Designing a nanobody against an acyl-CoA thioesterase, edit by edit

The target is an acyl-CoA thioesterase from Roseitalea porphyridii, a member of an enzyme class that hydrolyzes acyl-CoA thioesters. The binder, a 112-residue nanobody, sits on a mostly helical site near the C-terminal end of the target sequence.

Target sequence: MPDAAPSPRSADFPHHVVERLRFGDTDQQGHINNAVFATLFESGRVAFLYDVDKGLPPAGSQFVIAQLTIRFLGEMRFPGEVIVASGVSRIGNSSVTLSQALFVGDACTATADSVIVLTDLESRRSTPLTASVRAHFEVLAIEA

Starting nanobody: EVQLVESGGGLVQAGGSLRLSCVASGIISNINGAAWYRQPPGNERDWVATISRRRTYYADSVKGRFTVSRDNAKNTLYLQMNSLEPEDTATYYCWDYLQKIWGQGTLVTVSS

Modelled complex:
């Protein structure tokens, strides 16, 4: 039987955001609520996808999340900081797949995969990635 | 602290060539993802070219005339600009995607 893939390391990802864990995010047992993990991953995606100086998203378009899958690997507790690591795992014609992970210290506490689609604001249909957007995502790809 | 310093700009006649350099200083050991942008006088900053570990990307306006490259031993990014046109007049900036820093820019003026 093949073993499980090695746990991700923070250094495997090209993009990082630090978020503070909040007391209001905890459950009765003092652990960060599972729903908050999605919000933390969103913070990483926003920091990754939006940059006015780089034309992200391209004028007249927006990035729309089509799918988010989270694997919960460990608990997190207030107080503390979490690193939201992000990178591109696939670049499609009109979409990008992101792989993300949460780190408390060196411990990976969750992973996520998401599919993001570039969508035209007027037609509300997917639209092809521009050359500059493709270049942006290629540089931020997760590579071996 | 990491800094990017562009050089090689100047005045050139239309049809001429220039080679721009962008040197990364500080703790950076490699430039694994970087780009050239340009800001024409009175205009917004426009993307020109990007280099990743394996690939290069170019804006349509510069394809076939400009070549981006790098020398990782020198932590230097290059932009070879051939067949320059007056419309290429701009301040050229380098950008490091991972460190999210800009250089200070180098002016290129293409006279007709």
């Amino acid at each position: 039987m093949p073993d499980a893939a090695p746990s991700p390391r923070s250094a495997d990802f090209p993009h990082h955001v630090v978020e503070r864990l909040r007391f209001g995010d905890t459950d009765q047992q003092g652990h960060i609520n599972n729903a908050v993990f999605a919000t933390l991953f969103e913070s990483g995606r926003v920091a990754f996808l939006y940059d006015v100086d780089k034309g992200l998203p391209p004028a007249g378009s927006q990035f729309v999340i089509a799918q988010l899958t989270i694997r919960f690997l460990g608990e997190m507790r207030f107080p503390g900081e979490v690193i939201v690591a992000s990178g591109v795992s696939r670049i499609g014609n009109s979409s990008v797949t992101l792989s993300q992970a949460l780190f408390v210290g060196d411990a990976c506490t969750a992973t996520a995969d998401s599919v993001i689609v570039l969508t035209d604001l007027e037609s509300r249909r997917s639209t092809p990635l521009t050359a500059s957007v493709r270049a942006h995502f290629e540089v931020l790809a997760i590579e071996a | 602290e990491v800094q990017l310093v562009e050089s090689g700009g100047g005045l050139v006649q239309a049809g001429g060539s220039l080679r721009l350099s962008c040197v990364a200083s500080g703790i950076i050991s490699n430039i694994n993802g970087a780009a050239w942008y340009r800001q024409p006088p009175g205009n917004e900053r426009d993307w020109v070219a990007t280099i990743s570990r394996r690939r290069t990307y170019y804006a349509d306006s510069v394809k076939g005339r400009f070549t981006v490259s790098r020398d990782n031993a020198k932590n230097t990014l290059y932009l070879q600009m051939n067949s320059l046109e007056p419309e290429d007049t701009a301040t050229y900036y380098c950008w490091d995607y991972l460190q999210k820093i800009w250089g200070q820019g180098t002016l290129v003026t293409v006279s007709s």

Residues are numbered sequentially along each chain, without an antibody numbering scheme. The site centers on the target's helical stretch from Ala131 to Leu140, together with Asp53 and Lys54 in another helical segment and the loop residues Pro14, Ala141 and Glu143. At the start, the nanobody's CDR2 lies along Ala135, Glu138, Val139 and Glu143, while CDR3 and the framework cover His136 and the target's Lys54. All structures and binding changes here are computational predictions, and none has been checked by measurement.

The first mutant has lysine in place of the binder's Arg54, in CDR2, which is expected to improve binding. The arginine only grazes the target's Glu143, and the lysine only grazes Glu138. Nearby, the binder's Ser52 gives up its packing on Val139 and forms a hydrogen bond to Glu138. Since the charge is unchanged, the benefit may come from a small adjustment of the loop. This becomes the best design so far.

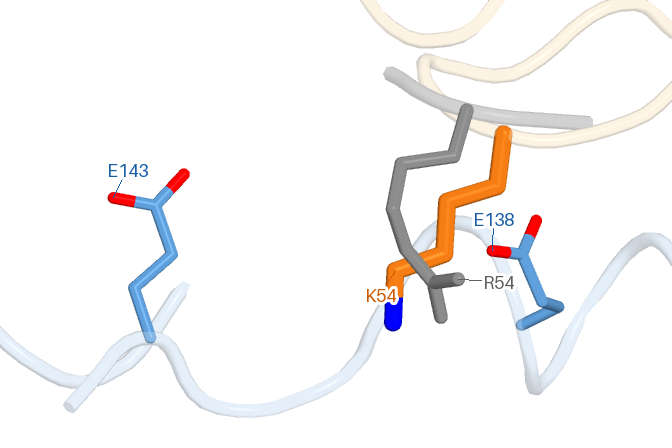
Lysine in place of the binder's Arg54 near target Glu138 and Glu143, with the old side chain gray, the new one orange and target residues blue. In every panel, a dashed line is a polar contact in that particular model; the discussion ignores those that don't recur across predictions.

The next mutant has asparagine in place of Ser52 and proline in place of Tyr58, both in CDR2, and histidine in place of Tyr97 in CDR3. Following these edits, the binder is predicted to bind far less tightly. Beforehand, Ser52 bonds to the target's Glu138, Tyr58 brushes Ala131, and Tyr97 rests on His136 and Val139. The mutant cannot be placed reliably on the target. Proline could distort the backbone and histidine offers less hydrophobic surface, but the blame cannot be assigned, and the set is dropped.

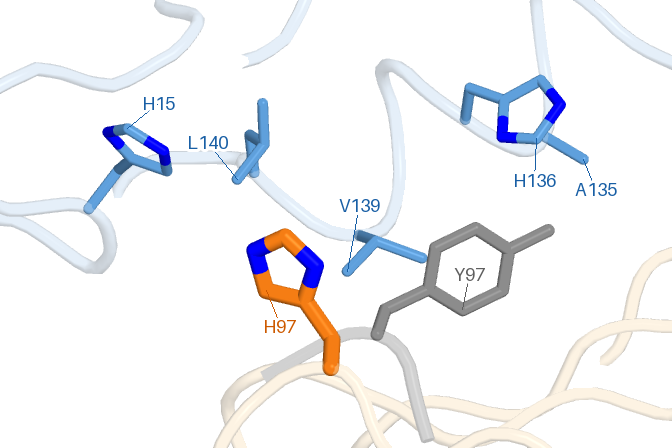
Histidine in place of the binder's Tyr97, with target His15, Ala135, His136, Val139 and Leu140.

If you put valine in place of the binder's Gly33 (CDR1), methionine in place of its Lys54 and methionine in place of its Tyr97, predicted binding drops sharply. No trustworthy complex emerges. The edits add bulk where glycine just reaches the target's Val139, remove a positive charge near Glu138, and take the aromatic ring off His136 and Val139. Any of these could hurt, and none is kept.

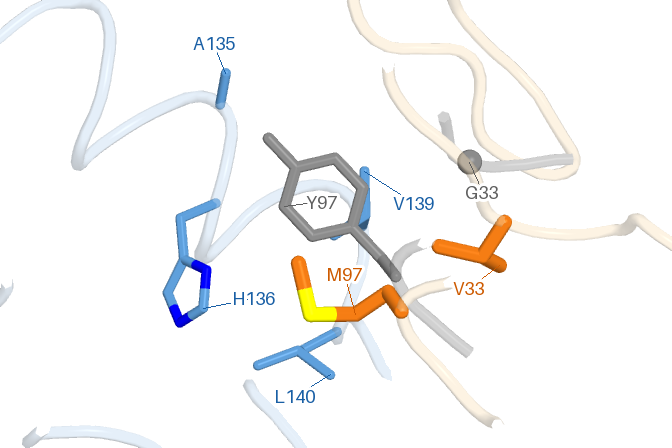
Methionine in place of the binder's Tyr97 and valine in place of its Gly33, with target Ala135, His136, Val139 and Leu140.

If the binder's CDR2 is given lysine in place of Thr50 and tyrosines in place of Arg53 and Lys54, it is expected to bind much less strongly. Thr50 normally sits against the target's Ala135, where a long charged chain may not fit. The tyrosines remove the positive charges facing Glu143 and Glu138, including Arg53's salt bridge to Glu143. With no dependable binding geometry to inspect, these explanations remain guesses, and the edits are discarded.

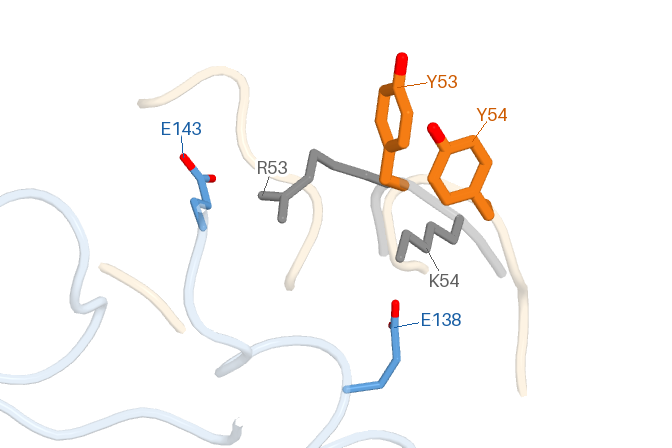
Tyrosines in place of the binder's Arg53 and Lys54 near target Glu138 and Glu143, with the mutant laid onto the earlier design's pose.

Threonine in place of the binder's Ser52 is expected to leave binding about as it is. Threonine keeps the hydrogen bond to the target's Glu138 and, with its extra methyl group, packs against Glu138 and Val139. The binder's Arg55 also gains packing and a salt bridge with Glu138, and Tyr57 gains a hydrogen bond to it. The added contacts bring no clear advantage, so the best design so far keeps serine.

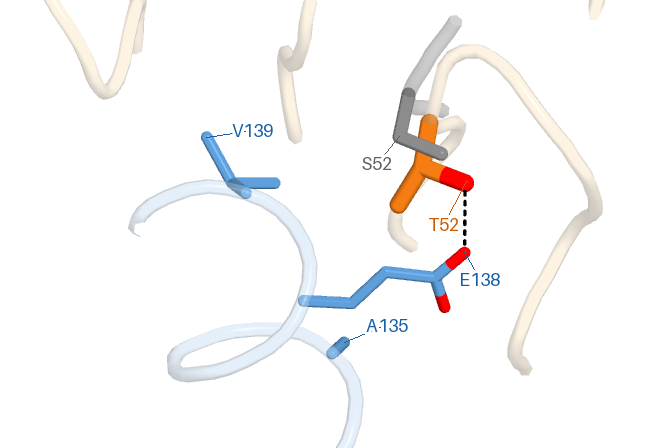
Threonine in place of the binder's Ser52, with target Ala135, Glu138 and Val139.

With valine in place of Tyr97, the binder is predicted to hold the target less tightly. Valine still touches the target's Val139 but no longer reaches His136. The binder's Ser52 also trades its hydrogen bond to Glu138 for packing on Val139, and a new hydrogen bond from its Lys100 to the backbone of target Ala47 does not compensate. The position seems to need the reach of the ring, so tyrosine stays.

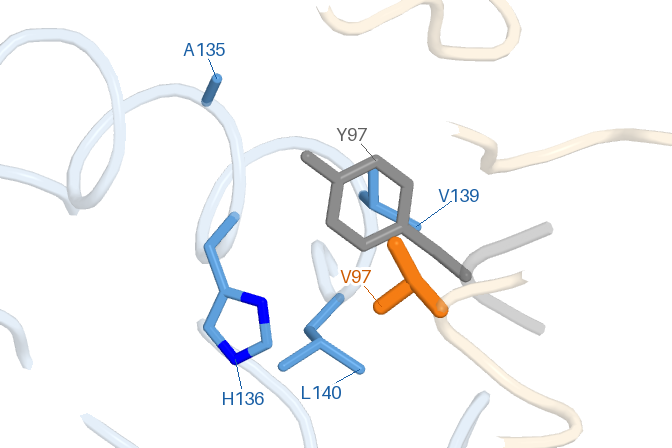
Valine in place of the binder's Tyr97, with target Ala135, His136, Val139 and Leu140.

If you put aspartate in place of the binder's Trp95, in CDR3, computed binding goes up. Tryptophan packs against the target's Lys54, whereas aspartate forms a salt bridge with it. The binder's Tyr37 and Trp102 already flank that lysine in the starting design, so a charged partner is plausibly more useful than another ring. Elsewhere on the binder, Ser52 gains packing on Glu138, Arg55 a salt bridge to it, and Tyr97 a hydrogen bond to His136, while Lys100 loses one to target His15. Asp95 joins Lys54 in the best design so far.

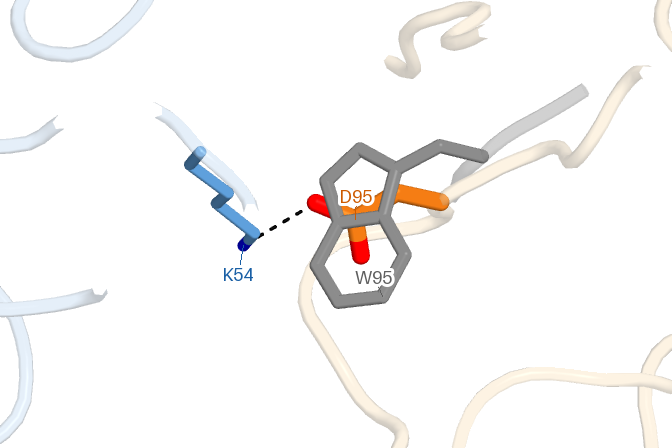
Aspartate in place of the binder's Trp95, with target Lys54.

If the binder carries tryptophan in place of Ser52, it is predicted to bind far less strongly. Serine tucks against the target's Glu138 and donates a hydrogen bond to it, while the mutant has no convincing position on the target. The likely reason is that an indole ring is too large for a spot that accepts serine or threonine. The edit is dropped.

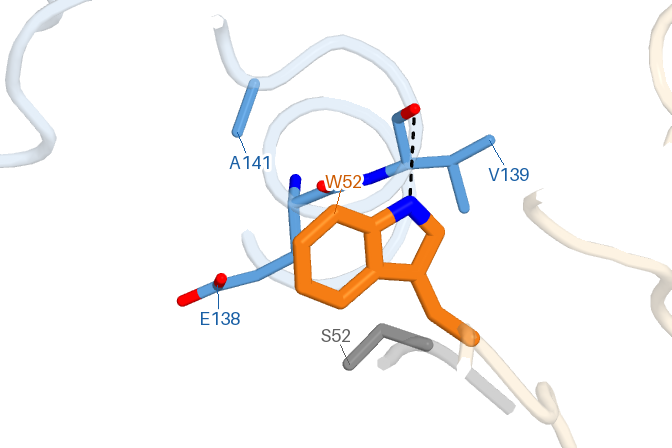
Tryptophan in place of the binder's Ser52, with target Glu138, Val139 and Ala141.

Tyrosine in place of the binder's Asn30, in CDR1, is expected to make little difference to binding. The asparagine only skims the target's Val139, and the tyrosine finds no lasting contact. The binder's Leu98 picks up packing on His15, while Tyr97 loses its hydrogen bond to His136. Position 30 appears peripheral, and asparagine is retained.

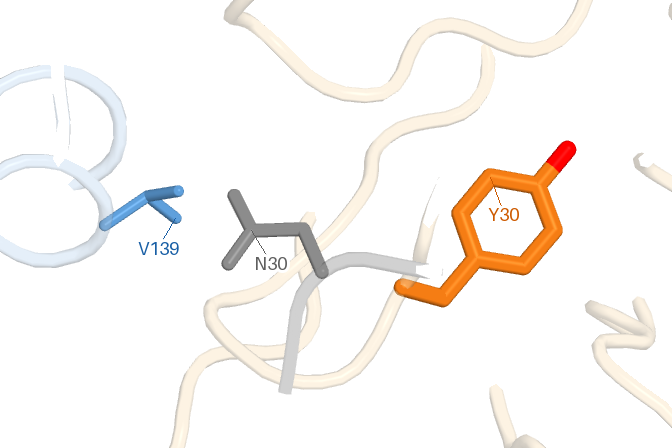
Tyrosine in place of the binder's Asn30, with target Val139.

Following a change to aspartate in place of Asn32, also in CDR1, the binder is predicted to bind less tightly. Asparagine lightly touches the target's Pro14 and Val139, and aspartate holds no stable contact. Such faint contacts explain little. Still, the edit turns a hydrogen bond donor into a negative charge near an acidic part of the target, which may be the cost. Asn32 stays.

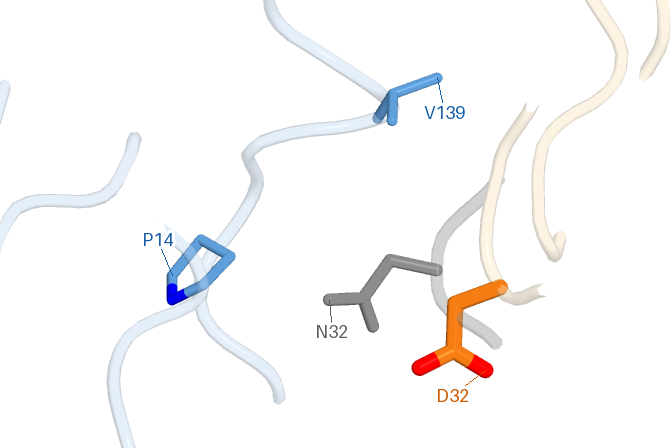
Aspartate in place of the binder's Asn32, with target Pro14 and Val139.

If you put isoleucine in place of Arg53, histidine in place of Arg55 and asparagine in place of Tyr57, all in the binder's CDR2, modelled binding falls steeply. Isoleucine loses the packing and salt bridge with the target's Glu143, and histidine hardly reaches Glu138, where arginine had both. Asparagine keeps tyrosine's contact with Ala135 and its hydrogen bond to Glu138, but no longer packs on that glutamate. The bond from the binder's Tyr97 to His136 also goes. Lost charge pairing is a reasonable suspect, though the edits are not separated, and all are rejected.

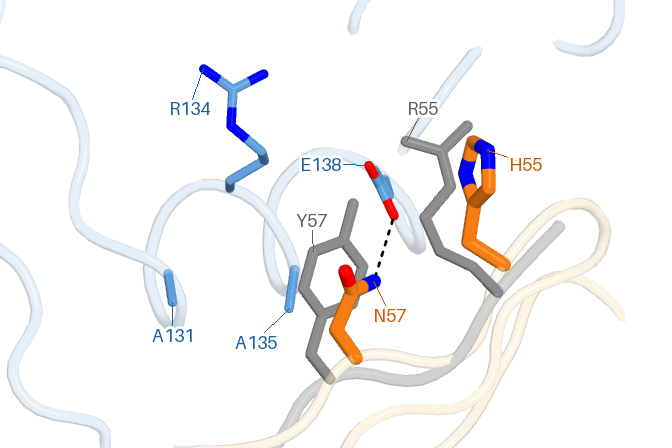
Asparagine in place of the binder's Tyr57 and histidine in place of its Arg55, with target Ala131, Arg134, Ala135 and Glu138.

If the binder is edited to have glycine in place of Ser52, it is expected to bind less strongly. Without a side chain, the position loses its hydrogen bond and packing with the target's Glu138, and the binder's Tyr97 loses its bond to His136. Being small is apparently not enough here, and the hydroxyl seems to matter. Serine remains.

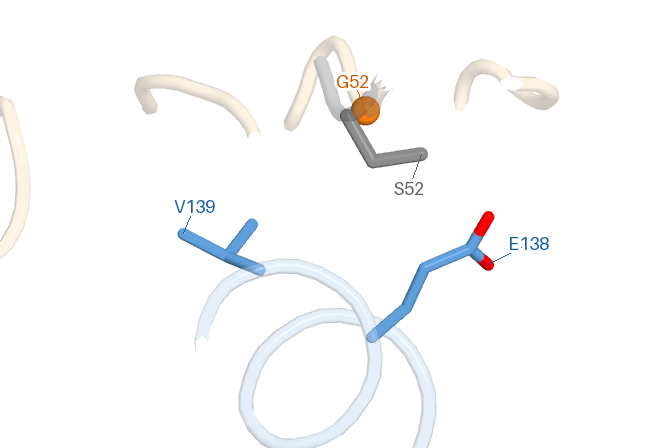
Glycine in place of the binder's Ser52, with target Glu138 and Val139.

Alanine in place of the binder's Gly33 is expected to weaken binding greatly. The new methyl group packs on the target's Val139, which glycine merely brushes, but the binder's Ser52 loses its packing on Glu138 and Arg55 loses its salt bridge. One reading is that even a methyl wedges the binder away from the helix, which would also fit the earlier mutant containing valine here. Glycine is kept.

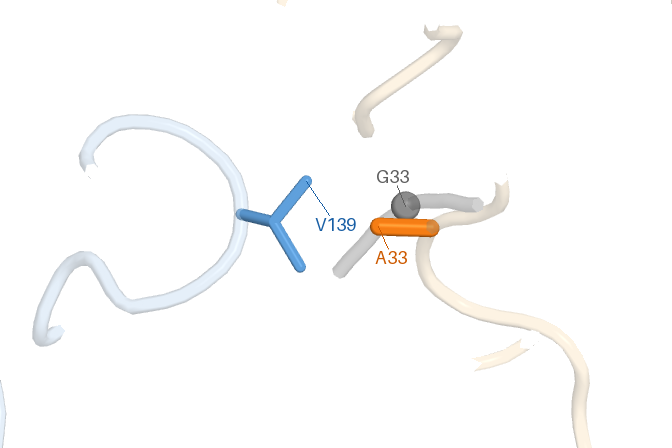
Alanine in place of the binder's Gly33, with target Val139.

With threonine in place of Ser52, lysine in place of Arg53 and tryptophan in place of Tyr57, the binder is predicted to bind more tightly. Threonine keeps serine's contacts with the target's Glu138 and adds Val139. Lysine preserves the salt bridge to Glu143, though not arginine's packing. Tryptophan retains tyrosine's packing on Ala135 and Glu138 and the hydrogen bond to Glu138, and extends over Ala131 and Arg134. The binder's Lys54 now packs on Glu138 too. The broader ring is an attractive explanation, especially as threonine alone made little difference in an earlier background, but it is not tested by itself. All three edits enter the best design so far.

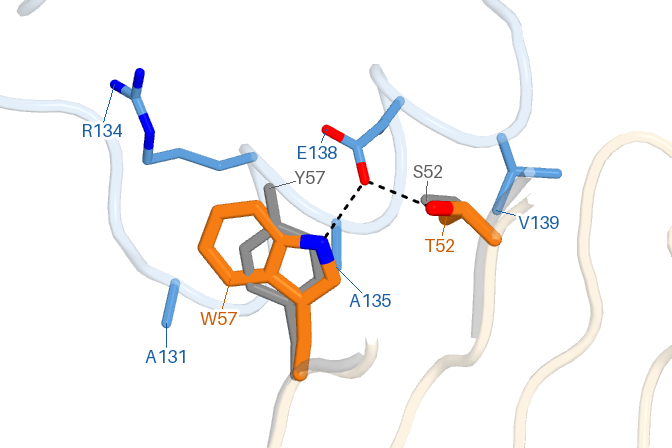
Tryptophan in place of the binder's Tyr57 and threonine in place of its Ser52, with target Ala131, Arg134, Ala135, Glu138 and Val139.

If you then put glycine in place of the binder's Thr52, arginine in place of its Lys53 and aspartate in place of its Trp57, predicted binding goes far down. Glycine loses hold of the target's Glu138 and Val139, and arginine only grazes Glu143. Aspartate retains just a faint touch on Ala135 and brings a negative charge near Glu138. The binder's Trp47 gains packing on Ala135, but its Lys54 slips off Glu138, and Tyr97 loses its packing on Leu140 and its bond to His136. Arginine served at position 53 before, so the other edits are likelier culprits. The set is not kept.

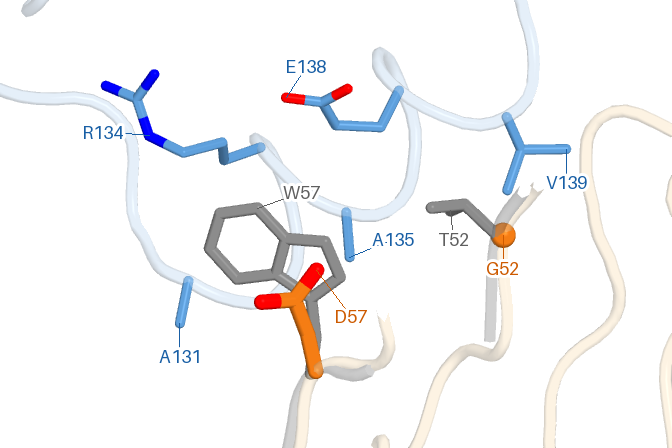
Aspartate in place of the binder's Trp57 and glycine in place of its Thr52, with target Ala131, Arg134, Ala135, Glu138 and Val139.

The best design overall therefore differs from the start by Thr52, Lys53, Lys54, Trp57 and Asp95. It is predicted to bind far better than the starting nanobody, with a confidently modelled interface.

Final nanobody: EVQLVESGGGLVQAGGSLRLSCVASGIISNINGAAWYRQPPGNERDWVATITKKRTWYADSVKGRFTVSRDNAKNTLYLQMNSLEPEDTATYYCDDYLQKIWGQGTLVTVSS

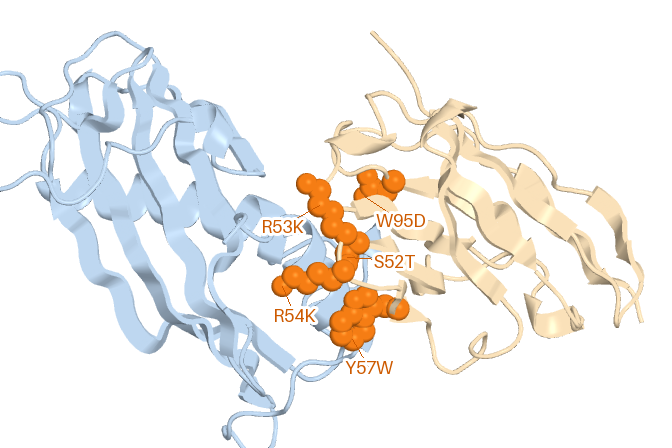
The whole final complex, with the target pale blue, the binder pale orange and the side chains that differ from the start as orange spheres.

For this target, the predictions favor a binder built around target Glu138. That means a small hydroxyl side chain at binder position 52, positive residues at 54 and 55, and a large aromatic at 57 that bonds to the glutamate while covering the helix from Ala131 onward. They also favor lysine or arginine at binder position 53 for target Glu143, and tyrosine at 97 over His136, Val139 and Leu140. The target's Lys54 is best served by aspartate at binder position 95, with the framework's Tyr37 and Trp102 alongside.

In CDR1, the predictions favor glycine at 33 and asparagine at 32, which in the final model hydrogen bonds to the backbone of target Val139 and Ala141. They argue against adding bulk at 33, a negative charge at 32, glycine or a large ring at 52, and a short side chain at 97. Mutants that strip positive charge from CDR2 also fare poorly, although those edits always come with others.